# Substitutions in a nanobody against an acyl carrier protein

The target is an acyl carrier protein from unclassified Candidatus Omnitrophota, possibly a single domain of it.

Target sequence: MAVEQKVKEVLKKVLDIKESEIVPGAKLDESLGIDSTEMVEISVAIKKELGIPLKDNELKKSHSFNEIVAIIASKKPTGSSSHGLGCGCGH

Starting nanobody, numbered sequentially along the chain: DVQLVESGGGVVQPGGSLRLSCVASGYPVSYLNNGWYRQAPGKEREKVAHIYLYGGTRYADSAKGRFTISRDESKNTVYLQMNSLRPEDTAAYYCRAFRHDRSGVYWGQGTLVTVSS

The two are predicted to dock like this:
């Protein structure tokens, strides 16, 4: 998915790691050995690359890759388009 | 199951060097992400260095330029070479391993490093 793939690319770029190092269900600090400073770098890079509103403490090193993707997905509409407001649905 | 045993800690004067060893057993070190962590009295445990499967390394800002993590597959051992030691480096140092195939985290017992004049 576009969000998932973009997050993978950010991690690979910021940490200079291969995609095989990413374990989707494992906490980032445990699986990638990142600290709070590195998590801030990742959060900034995600905010920049995806153009989404992220607060400083929303993404934590104790999150897994899957949890980060879920948090980011809650910030962007599915499919990178609006929720169909142009059709006049009120749901 | 992975077992980790640290050694090489001790008392050293400021500016000195120590090499910590972490001998892994039960699993090849070449298939582990390994890291060194430390915990000073009254402080939280913090990352010092990490080595990935492919051999890449990352360091905490406090360790850059002074500490080097490395791996010796023939001895199934991970090392932390610590140079230019400072009193602020005084802590218990812990080896940590992560197994990708089980998402398992393993810790050693720790080895004490004291830097004092």
């Amino acid at each position: 998915m576009a969000v998932e793939q973009k997050v993978k690319e950010v991690l690979k770029k910021v940490l200079d790691i291969k995609e095989s190092e990413i374990v989707p269900g494992a906490k980032l600090d445990e699986s990638l050995g990142i600290d709070s400073t590195e998590m801030v770098e990742i959060s900034v890079a995600i905010k920049k690359e995806l153009g989404i509103p992220l607060k400083d403490n929303e993404l934590k090193k104790s999150h897994s890759f899957n949890e980060i993707v879920a948090i980011i997905a809650s910030k962007k509409p599915t499919g990178s388009s609006s929720h169909g407001l142009g059709c006049g649905c009120g749901h | 199951d992975v077992q980790l045993v640290e050694s090489g800690g001790g008392v050293v004067q400021p500016g000195g060097s120590l090499r910590l060893s972490c001998v892994a057993s039960g699993y090849p070190v070449s298939y582990l992400n390994n890291g060194w962590y430390r915990q000073a009295p009254g402080k939280e445990r913090e990352k010092v260095a990490h080595i990935y499967l492919y051999g890449g390394t990352r360091y905490a800002d406090s360790a850059k330029g002074r500490f080097t993590i490395s791996r010796d597959e023939s001895k199934n051992t991970v090392y932390l070479q610590m140079n230019s030691l400072r009193p602020e480096d005084t802590a218990a140092y812990y080896c940590r391993a992560f197994r990708h195939d089980r998402s398992g985290v393993y810790w050693g017992q720790g080895t004490l490093v004291t830097v004092s004049s």

Every structure and binding outcome here comes from prediction, and none has been measured.

## Trial 1: Leu53→Ile and Arg96→Ile

How do isoleucines in CDR2 and CDR3 compare with the starting nanobody, our first baseline? They are expected to reduce affinity sharply, and no reliable complex emerges. In the baseline, Leu53 meets the target's Glu21 through packing and a main-chain hydrogen bond, while Arg96 hydrogen-bonds to the target backbone at Asp29 and Glu30. Isoleucine's side chain cannot donate such bonds, which makes position 96 a plausible culprit.

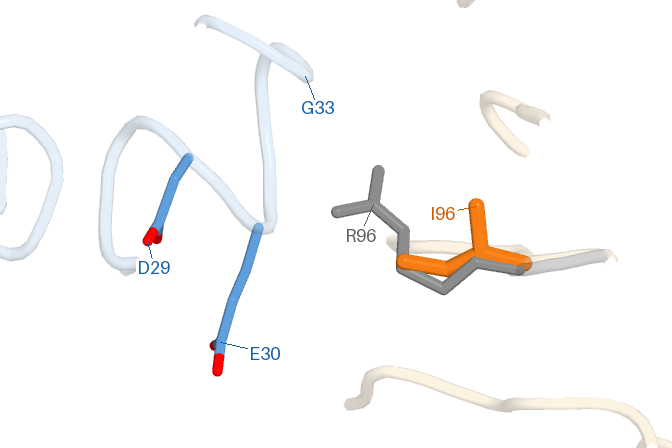
Arg96→Ile laid onto the earlier design's pose near target Asp29, Glu30 and Gly33, with the old side chain gray, the new one orange and target residues blue. In every panel, a dashed line is a polar contact in that particular model; a bond that most other predictions lack is treated as absent in the text.

## Trial 2: Asn34→Met and Gly56→Ala

What follows from a methionine in CDR1 and an alanine in CDR2? The pair is expected to enhance affinity and becomes the baseline. Position 34 has no consistent target contact before or after. Ala56, however, rests against the target's loop residue Asp16, where glycine made no lasting contact, and the nanobody's His100 gains a hydrogen bond to the backbone of target Ser20. The added methyl may fill a small gap, though Met34 could contribute indirectly.

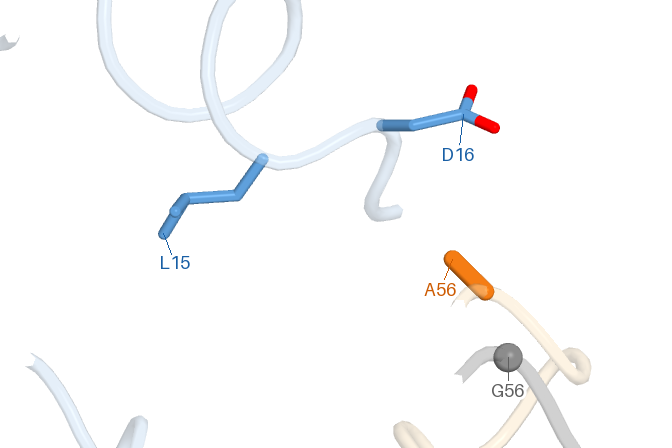
Gly56→Ala beside target Leu15 and Asp16.

## Trial 3: Leu53→Ile and His100→Asn

What if isoleucine at 53 accompanies asparagine in CDR3? A large reduction in affinity is expected, with no dependable pose. Besides its bond to target Ser20, His100 lies against the target's Glu21 and Val23. Asparagine can hydrogen-bond but offers less surface and reach. Its effect cannot be separated from that of Ile53.

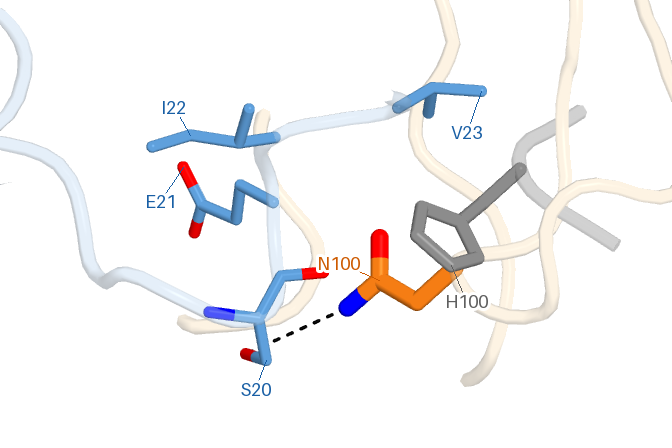
His100→Asn with target Ser20, Glu21, Ile22 and Val23.

## Trial 4: Phe98→Leu and Ser103→Ala

How does CDR3 fare with leucine and alanine? Affinity is expected to fall steeply, and the nanobody cannot be placed with confidence. Phe98 spreads across the target's Val23, Ala26, Glu30 and Ser31, whereas Ser103 only grazes the first two. Leucine keeps the hydrophobicity but lacks the broad, flat ring, which may be what this patch needs.

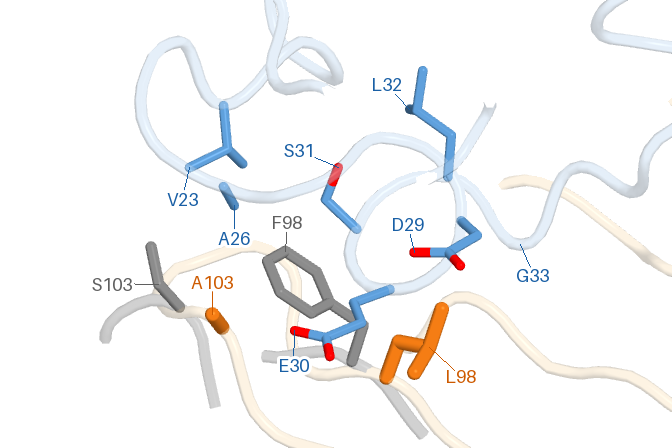
Phe98→Leu and Ser103→Ala among target Val23, Ala26 and Asp29 through Gly33.

## Trial 5: Tyr52→Asp and Arg96→Lys

What do an acid in CDR2 and a lysine in CDR3 bring? They are expected to reduce affinity greatly, leaving the pose uncertain. Tyr52 lies on the target's Ile17 and Leu32 and hydrogen-bonds to the Leu32 backbone. Aspartate probably suits neither these hydrophobic neighbors nor the acidic surface around them. Lysine at least preserves the charge of Arg96.

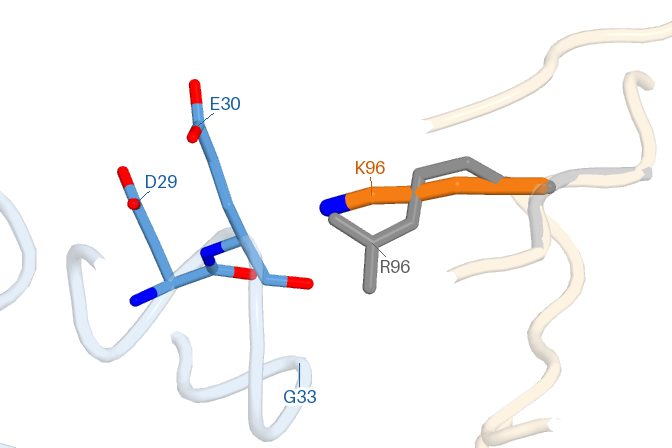
Arg96→Lys laid onto the earlier design's pose near target Asp29, Glu30 and Gly33.

## Trial 6: His50→Ile and Leu53→Tyr

Suppose one CDR2 position gives up a ring and another acquires one? The expected result is a large loss of affinity, without a trustworthy complex. His50 sits against the target's Gly33, where a flat ring can approach the backbone closely. Branched isoleucine may fit there poorly, or tyrosine may be too bulky beside the target's Glu21.

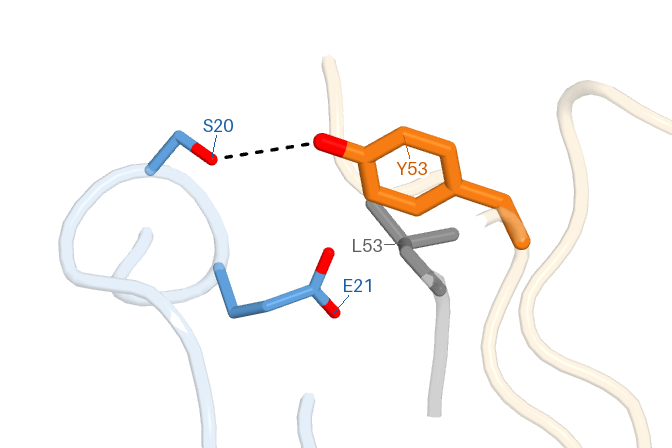
Leu53→Tyr near target Ser20 and Glu21.

## Trial 7: Tyr52→Leu and Val105→Thr

What about leucine in CDR2 and threonine in CDR3? This pair is expected to reduce affinity markedly and yields no settled pose. Leucine lacks the hydroxyl that tyrosine can offer the target's Leu32 backbone. Threonine keeps valine's shape but adds polarity where Val105 leans on the target's Glu30. Either change could matter.

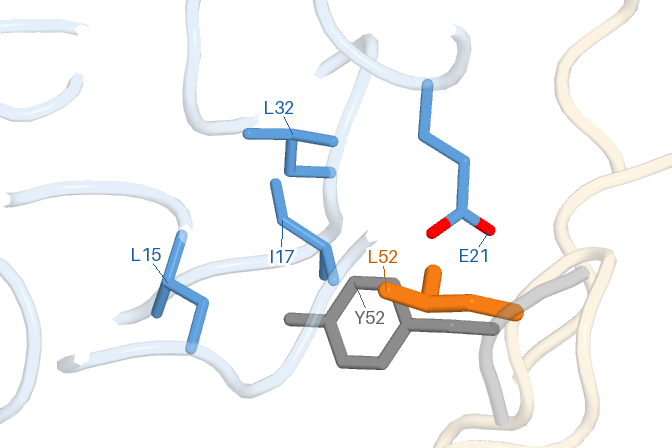
Tyr52→Leu among target Leu15, Ile17, Glu21 and Leu32.

## Trial 8: Asn33→Val and Leu53→Gln

What happens when CDR1 becomes less polar and CDR2 more so? Affinity is expected to decline, and the binding position is doubtful. Valine cannot reproduce Asn33's hydrogen bond to the backbone of target Ser31. Glutamine, meanwhile, puts a flexible amide where leucine offered a nonpolar surface to the target's Glu21.

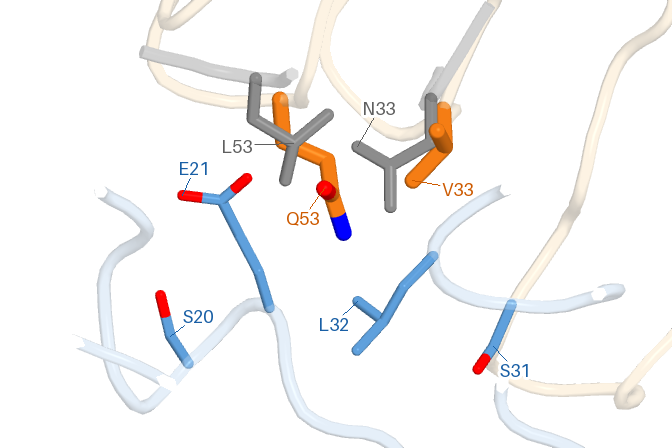
Asn33→Val and Leu53→Gln near target Ser20, Glu21, Ser31 and Leu32.

## Trial 9: Leu53→Ile and Arg58→Lys

How do two conservative CDR2 substitutions perform? They are expected to reduce affinity severely, with no convincing complex. Arg58 forms salt bridges with the target's helical Glu38 and Glu41, packs against its Leu15 and hydrogen-bonds to its Val14 backbone. Arginine's forked tip can serve several partners at once, and lysine's single amino group may not span them.

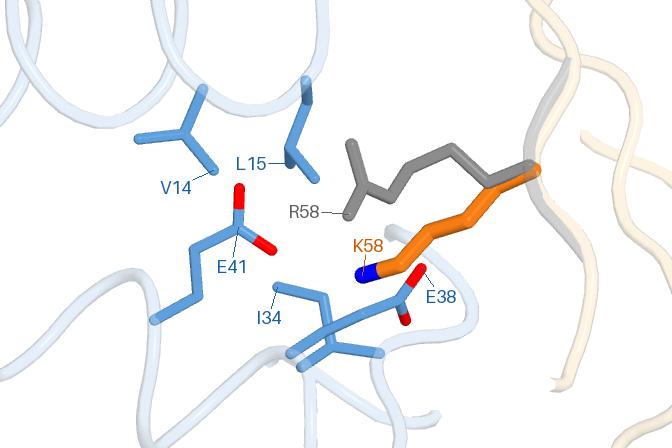
Arg58→Lys laid onto the earlier design's pose near target Val14, Leu15, Ile34, Glu38 and Glu41.

## Trial 10: Tyr52→Ile and Ser103→Gly

Where do isoleucine in CDR2 and glycine in CDR3 take the design? A reduction in affinity is expected. Ile52 touches the target's Ile17 and Glu21 but loses tyrosine's packing and hydrogen bond at Leu32, and Gly103 makes no lasting contact. The nanobody's His50 takes over at Leu32 and its Lys47 pairs with target Asp35, but Arg58 lets go of target Val14 and Glu41. The rearrangement apparently falls short of compensating.

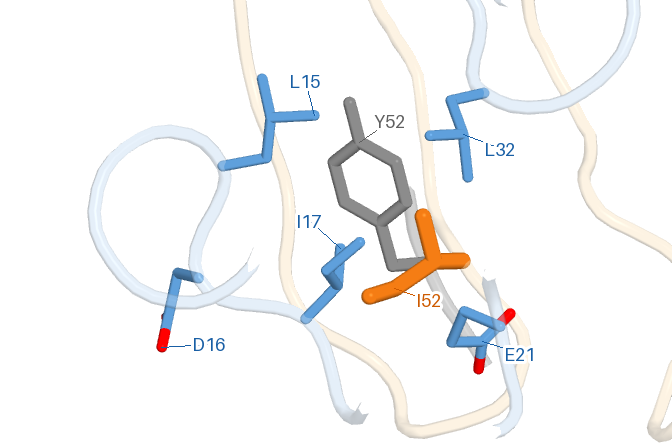
Tyr52→Ile with target Leu15, Asp16, Ile17, Glu21 and Leu32.

## Trial 11: Asn33→Val and Ser103→Ala

What comes of combining valine at 33 with alanine at 103? Affinity is expected to stay about the same, and the baseline stands. Val33 merely brushes the target's Ser31, and Ala103 has no consistent contact. The Asn33 hydrogen bond therefore looks dispensable. This also shifts suspicion toward Gln53 in trial 8 and Leu98 in trial 4.

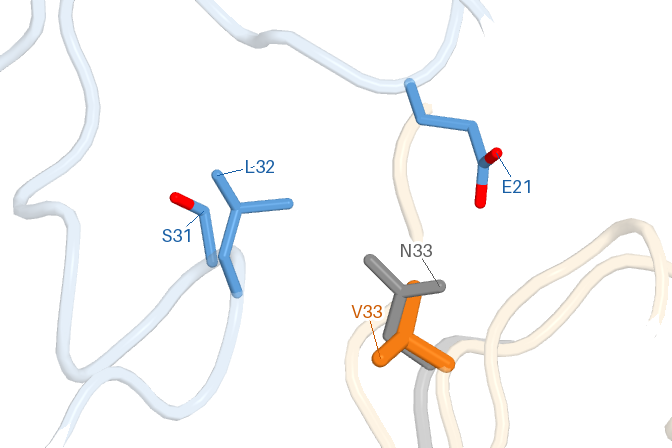
Asn33→Val near target Glu21, Ser31 and Leu32.

## Trial 12: Asn33→His and Arg58→His

How do histidines in CDR1 and CDR2 fare? They are expected to reduce affinity substantially, and the pose is unresolved. Histidine is shorter than arginine and mostly uncharged at neutral pH, so it probably cannot sustain the salt bridges to target Glu38 and Glu41. A ring at 33, beside target Ser31, may add its own cost.

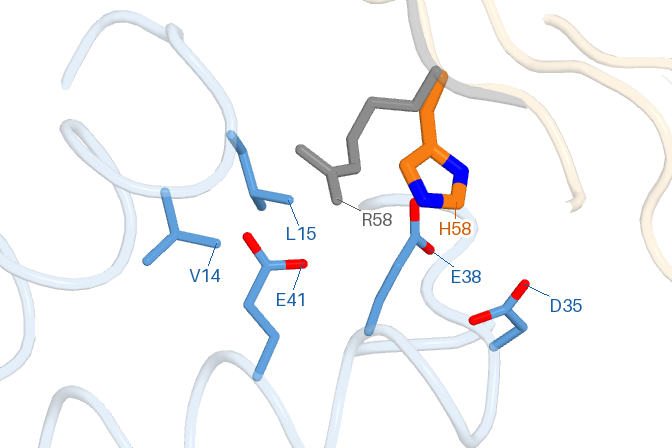
Arg58→His laid onto the earlier design's pose near target Val14, Leu15, Asp35, Glu38 and Glu41.

## Trial 13: Tyr31→Asp and Leu53→Ile

What if aspartate in CDR1 joins isoleucine at 53? Little change in affinity is expected, so neither is kept. Position 31 has no regular target contact in either form, while Ile53 retains leucine's packing and main-chain bond to the target's Glu21. Ile53 thus seems tolerated, suggesting that its partners drove the losses in trials 1, 3 and 9.

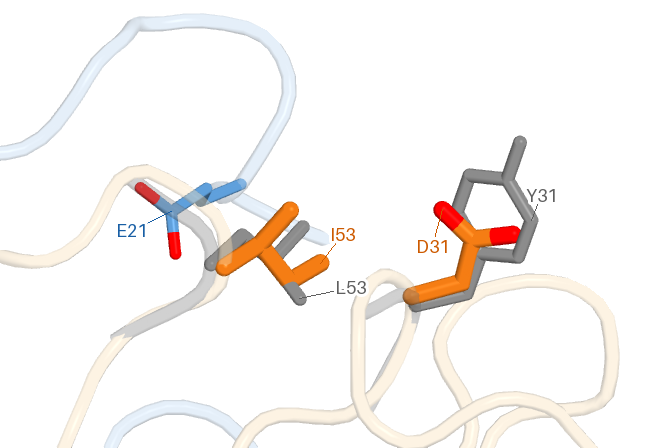
Leu53→Ile and Tyr31→Asp, with target Glu21.

## Trial 14: Tyr52→Val and Tyr54→Trp

What results from shrinking one CDR2 tyrosine and enlarging the other? The pair is expected to leave affinity essentially unchanged and is not adopted. Val52 trades the target's Ile17 and Leu32 for its Glu21. Tyr54 lay on target Lys18 and Glu21 and hydrogen-bonded to Ser20; Trp54 covers Asp16 and Lys18, bonding to the Asp16 backbone and, through its own main chain, to Glu21. The nanobody's Lys47, His50 and Arg58 shift as in trial 10. The larger ring may offset what position 52 gives up.

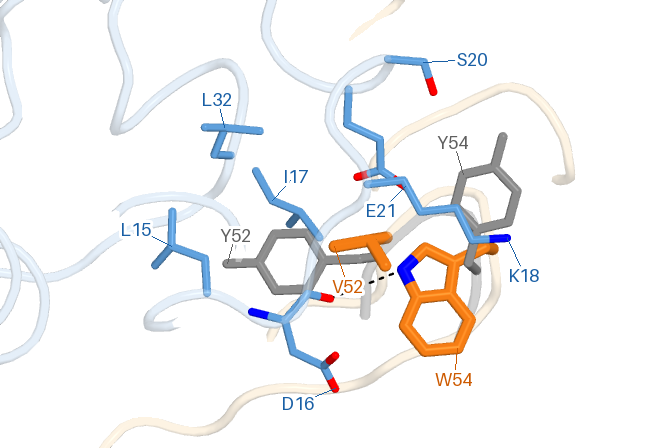
Tyr54→Trp and Tyr52→Val with target Leu15 through Lys18, Ser20, Glu21 and Leu32.

## Trial 15: Leu53→Ile and Val105→Leu

How does isoleucine at 53 do alongside leucine in CDR3? Enhanced affinity is expected, and both enter the baseline. Ile53 keeps its contacts with target Glu21, Leu105 leans on target Glu30 as valine did, and the nanobody's Phe98 loses target Val23. These contacts do not explain the gain. Leucine's extra length might improve the fit, but it is never tested alone.

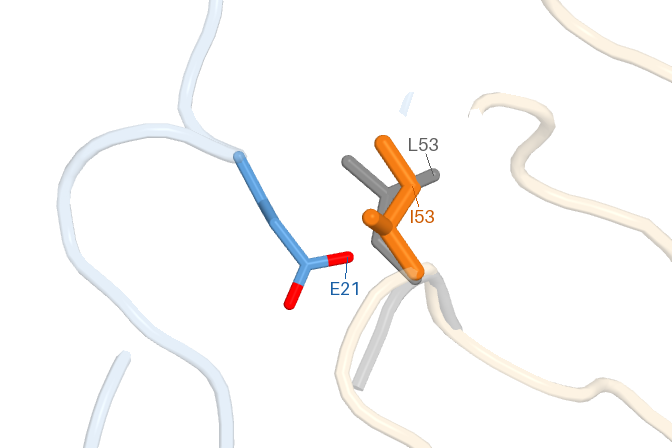
Leu53→Ile beside target Glu21.

## Trial 16: His100→Lys and Leu105→Ile

What do lysine and isoleucine do in CDR3? Affinity is expected to drop heavily, with no credible pose. His100 rested on the target's Glu21 and Val23, and Leu105 on its Glu30. Lysine might seem suited to a nearby glutamate, but charge helps only if the geometry fits. Isoleucine also moves the branch closer to the backbone, so the cause remains open.

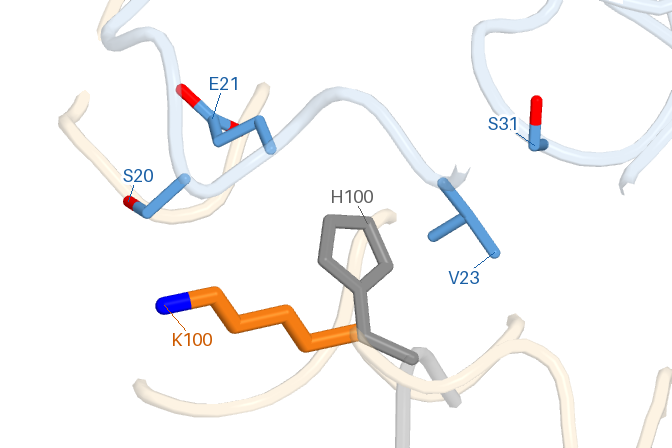
His100→Lys laid onto the earlier design's pose near target Ser20, Glu21, Val23 and Ser31.

## Trial 17: Tyr52→His and Ala56→His

What is the effect of two more histidines in CDR2? They are expected to reduce affinity a great deal. His52 keeps the target's Ile17 and hydrogen-bonds to its Glu21 but abandons Leu32, while His56 adds a hydrogen bond to target Asp16. Despite further gains by the nanobody's Lys47, His50 and Phe98, Ile53 loses target Glu21 entirely and Arg58 loses the target's Val14 backbone. The new polar contacts seem to come at the expense of CDR2's seating.

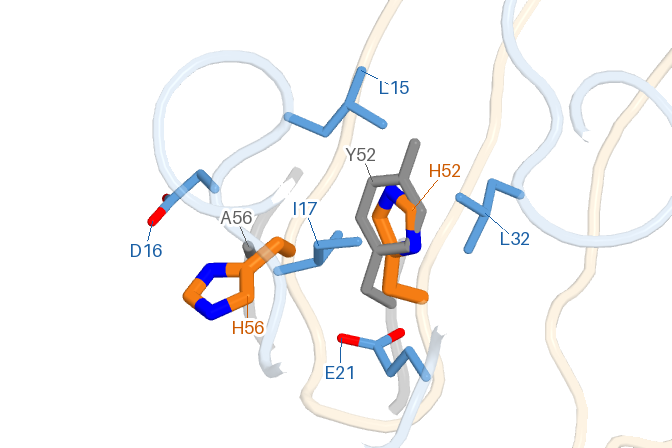
Tyr52→His and Ala56→His with target Leu15, Asp16, Ile17, Glu21 and Leu32.

## Trial 18: Asn33→Ile and Arg96→Lys

What about isoleucine in CDR1 with lysine at 96? The combination is expected to enhance affinity and becomes the baseline. Ile33 exchanges the hydrogen bond to target Ser31 for light contact with Glu21, Ser31 and Leu32. Lys96 keeps arginine's bonds to the target backbone at Asp29 and Glu30, though not its packing on Glu30.

Elsewhere in the nanobody, Lys47 gains a salt bridge to target Asp35, His50 packs against target Gly33 and Phe98 regains target Val23, while His100 loosens. Neither substitution can claim the gain alone, but Lys96 now looks an unlikely cause of the loss in trial 5.

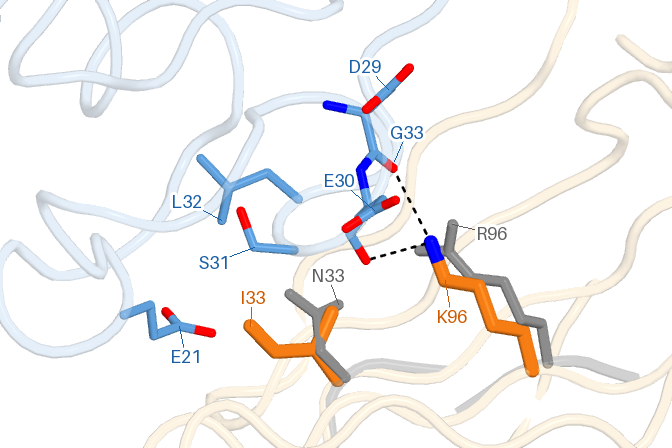
Arg96→Lys and Asn33→Ile with target Glu21 and Asp29 through Gly33.

## Trial 19: His100→Pro

What does a proline in CDR3 do by itself? It is expected to enhance affinity, and it is carried forward. His100 only skims the target's Ser20, Glu21 and Val23 in this baseline, and Pro100 only skims Ser20 and Val23, so contacts do not account for the gain. Proline restricts the backbone and may hold the loop in a useful shape, as asparagine and lysine would not.

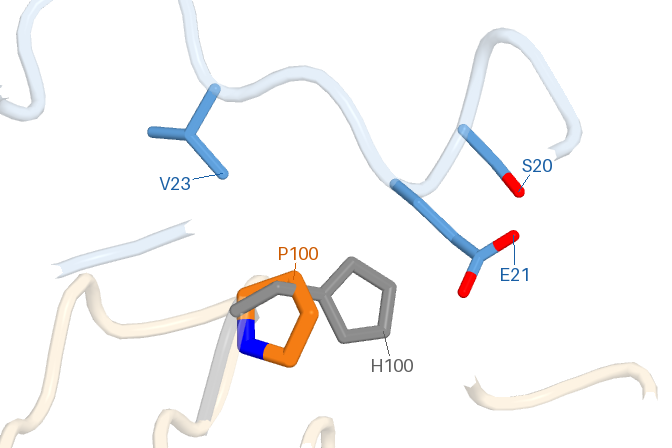
His100→Pro near target Ser20, Glu21 and Val23.

## What the predictions favor for this target

The best design comes from trial 19 and carries Asn33→Ile, Asn34→Met, Leu53→Ile, Gly56→Ala, Arg96→Lys, His100→Pro and Val105→Leu. Its interface is modelled confidently, and its predicted affinity is far above the starting nanobody's.

Final sequence: DVQLVESGGGVVQPGGSLRLSCVASGYPVSYLIMGWYRQAPGKEREKVAHIYIYGATRYADSAKGRFTISRDESKNTVYLQMNSLRPEDTAAYYCKAFRPDRSGLYWGQGTLVTVSS

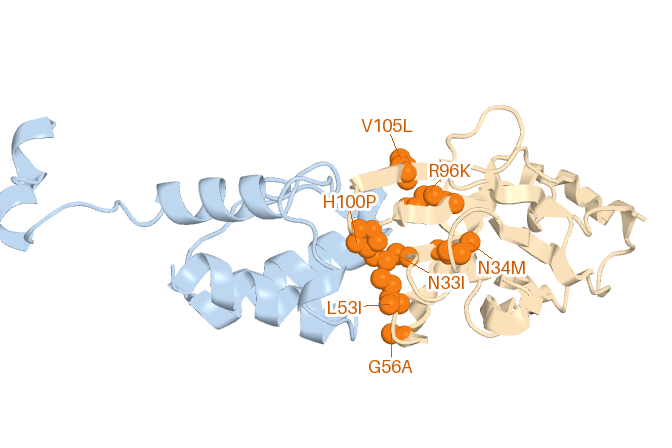
The whole final complex, with the target pale blue, the nanobody pale orange and side chains that differ from the start as orange spheres.

The predictions favor long, positive side chains facing the target's acidic regions. The nanobody's framework Lys47, never varied, pairs with target Asp35 and Glu38, and Arg58 bridges target Glu38 and Glu41. At 96, lysine or arginine can bond to the target backbone at Asp29 and Glu30.

Rings carry much of the remaining interface: His50 and Tyr52 against the target's Ile17, Leu32 and Gly33, Tyr54 against its Lys18 and Glu21, and Phe98 across its Val23, Ala26 and Ser31. Around them, the predictions favor nonpolar residues, with Ile33 and Ile53 on target Glu21, Ala56 on target Asp16 and Leu105 on target Glu30, plus proline at 100.

The predictions discourage replacing Arg58, His50 or Phe98, removing the charge at 96, putting glutamine or tyrosine at 53, and giving up Tyr52 without compensation nearby. These cautions come from paired substitutions, so each remains an inference.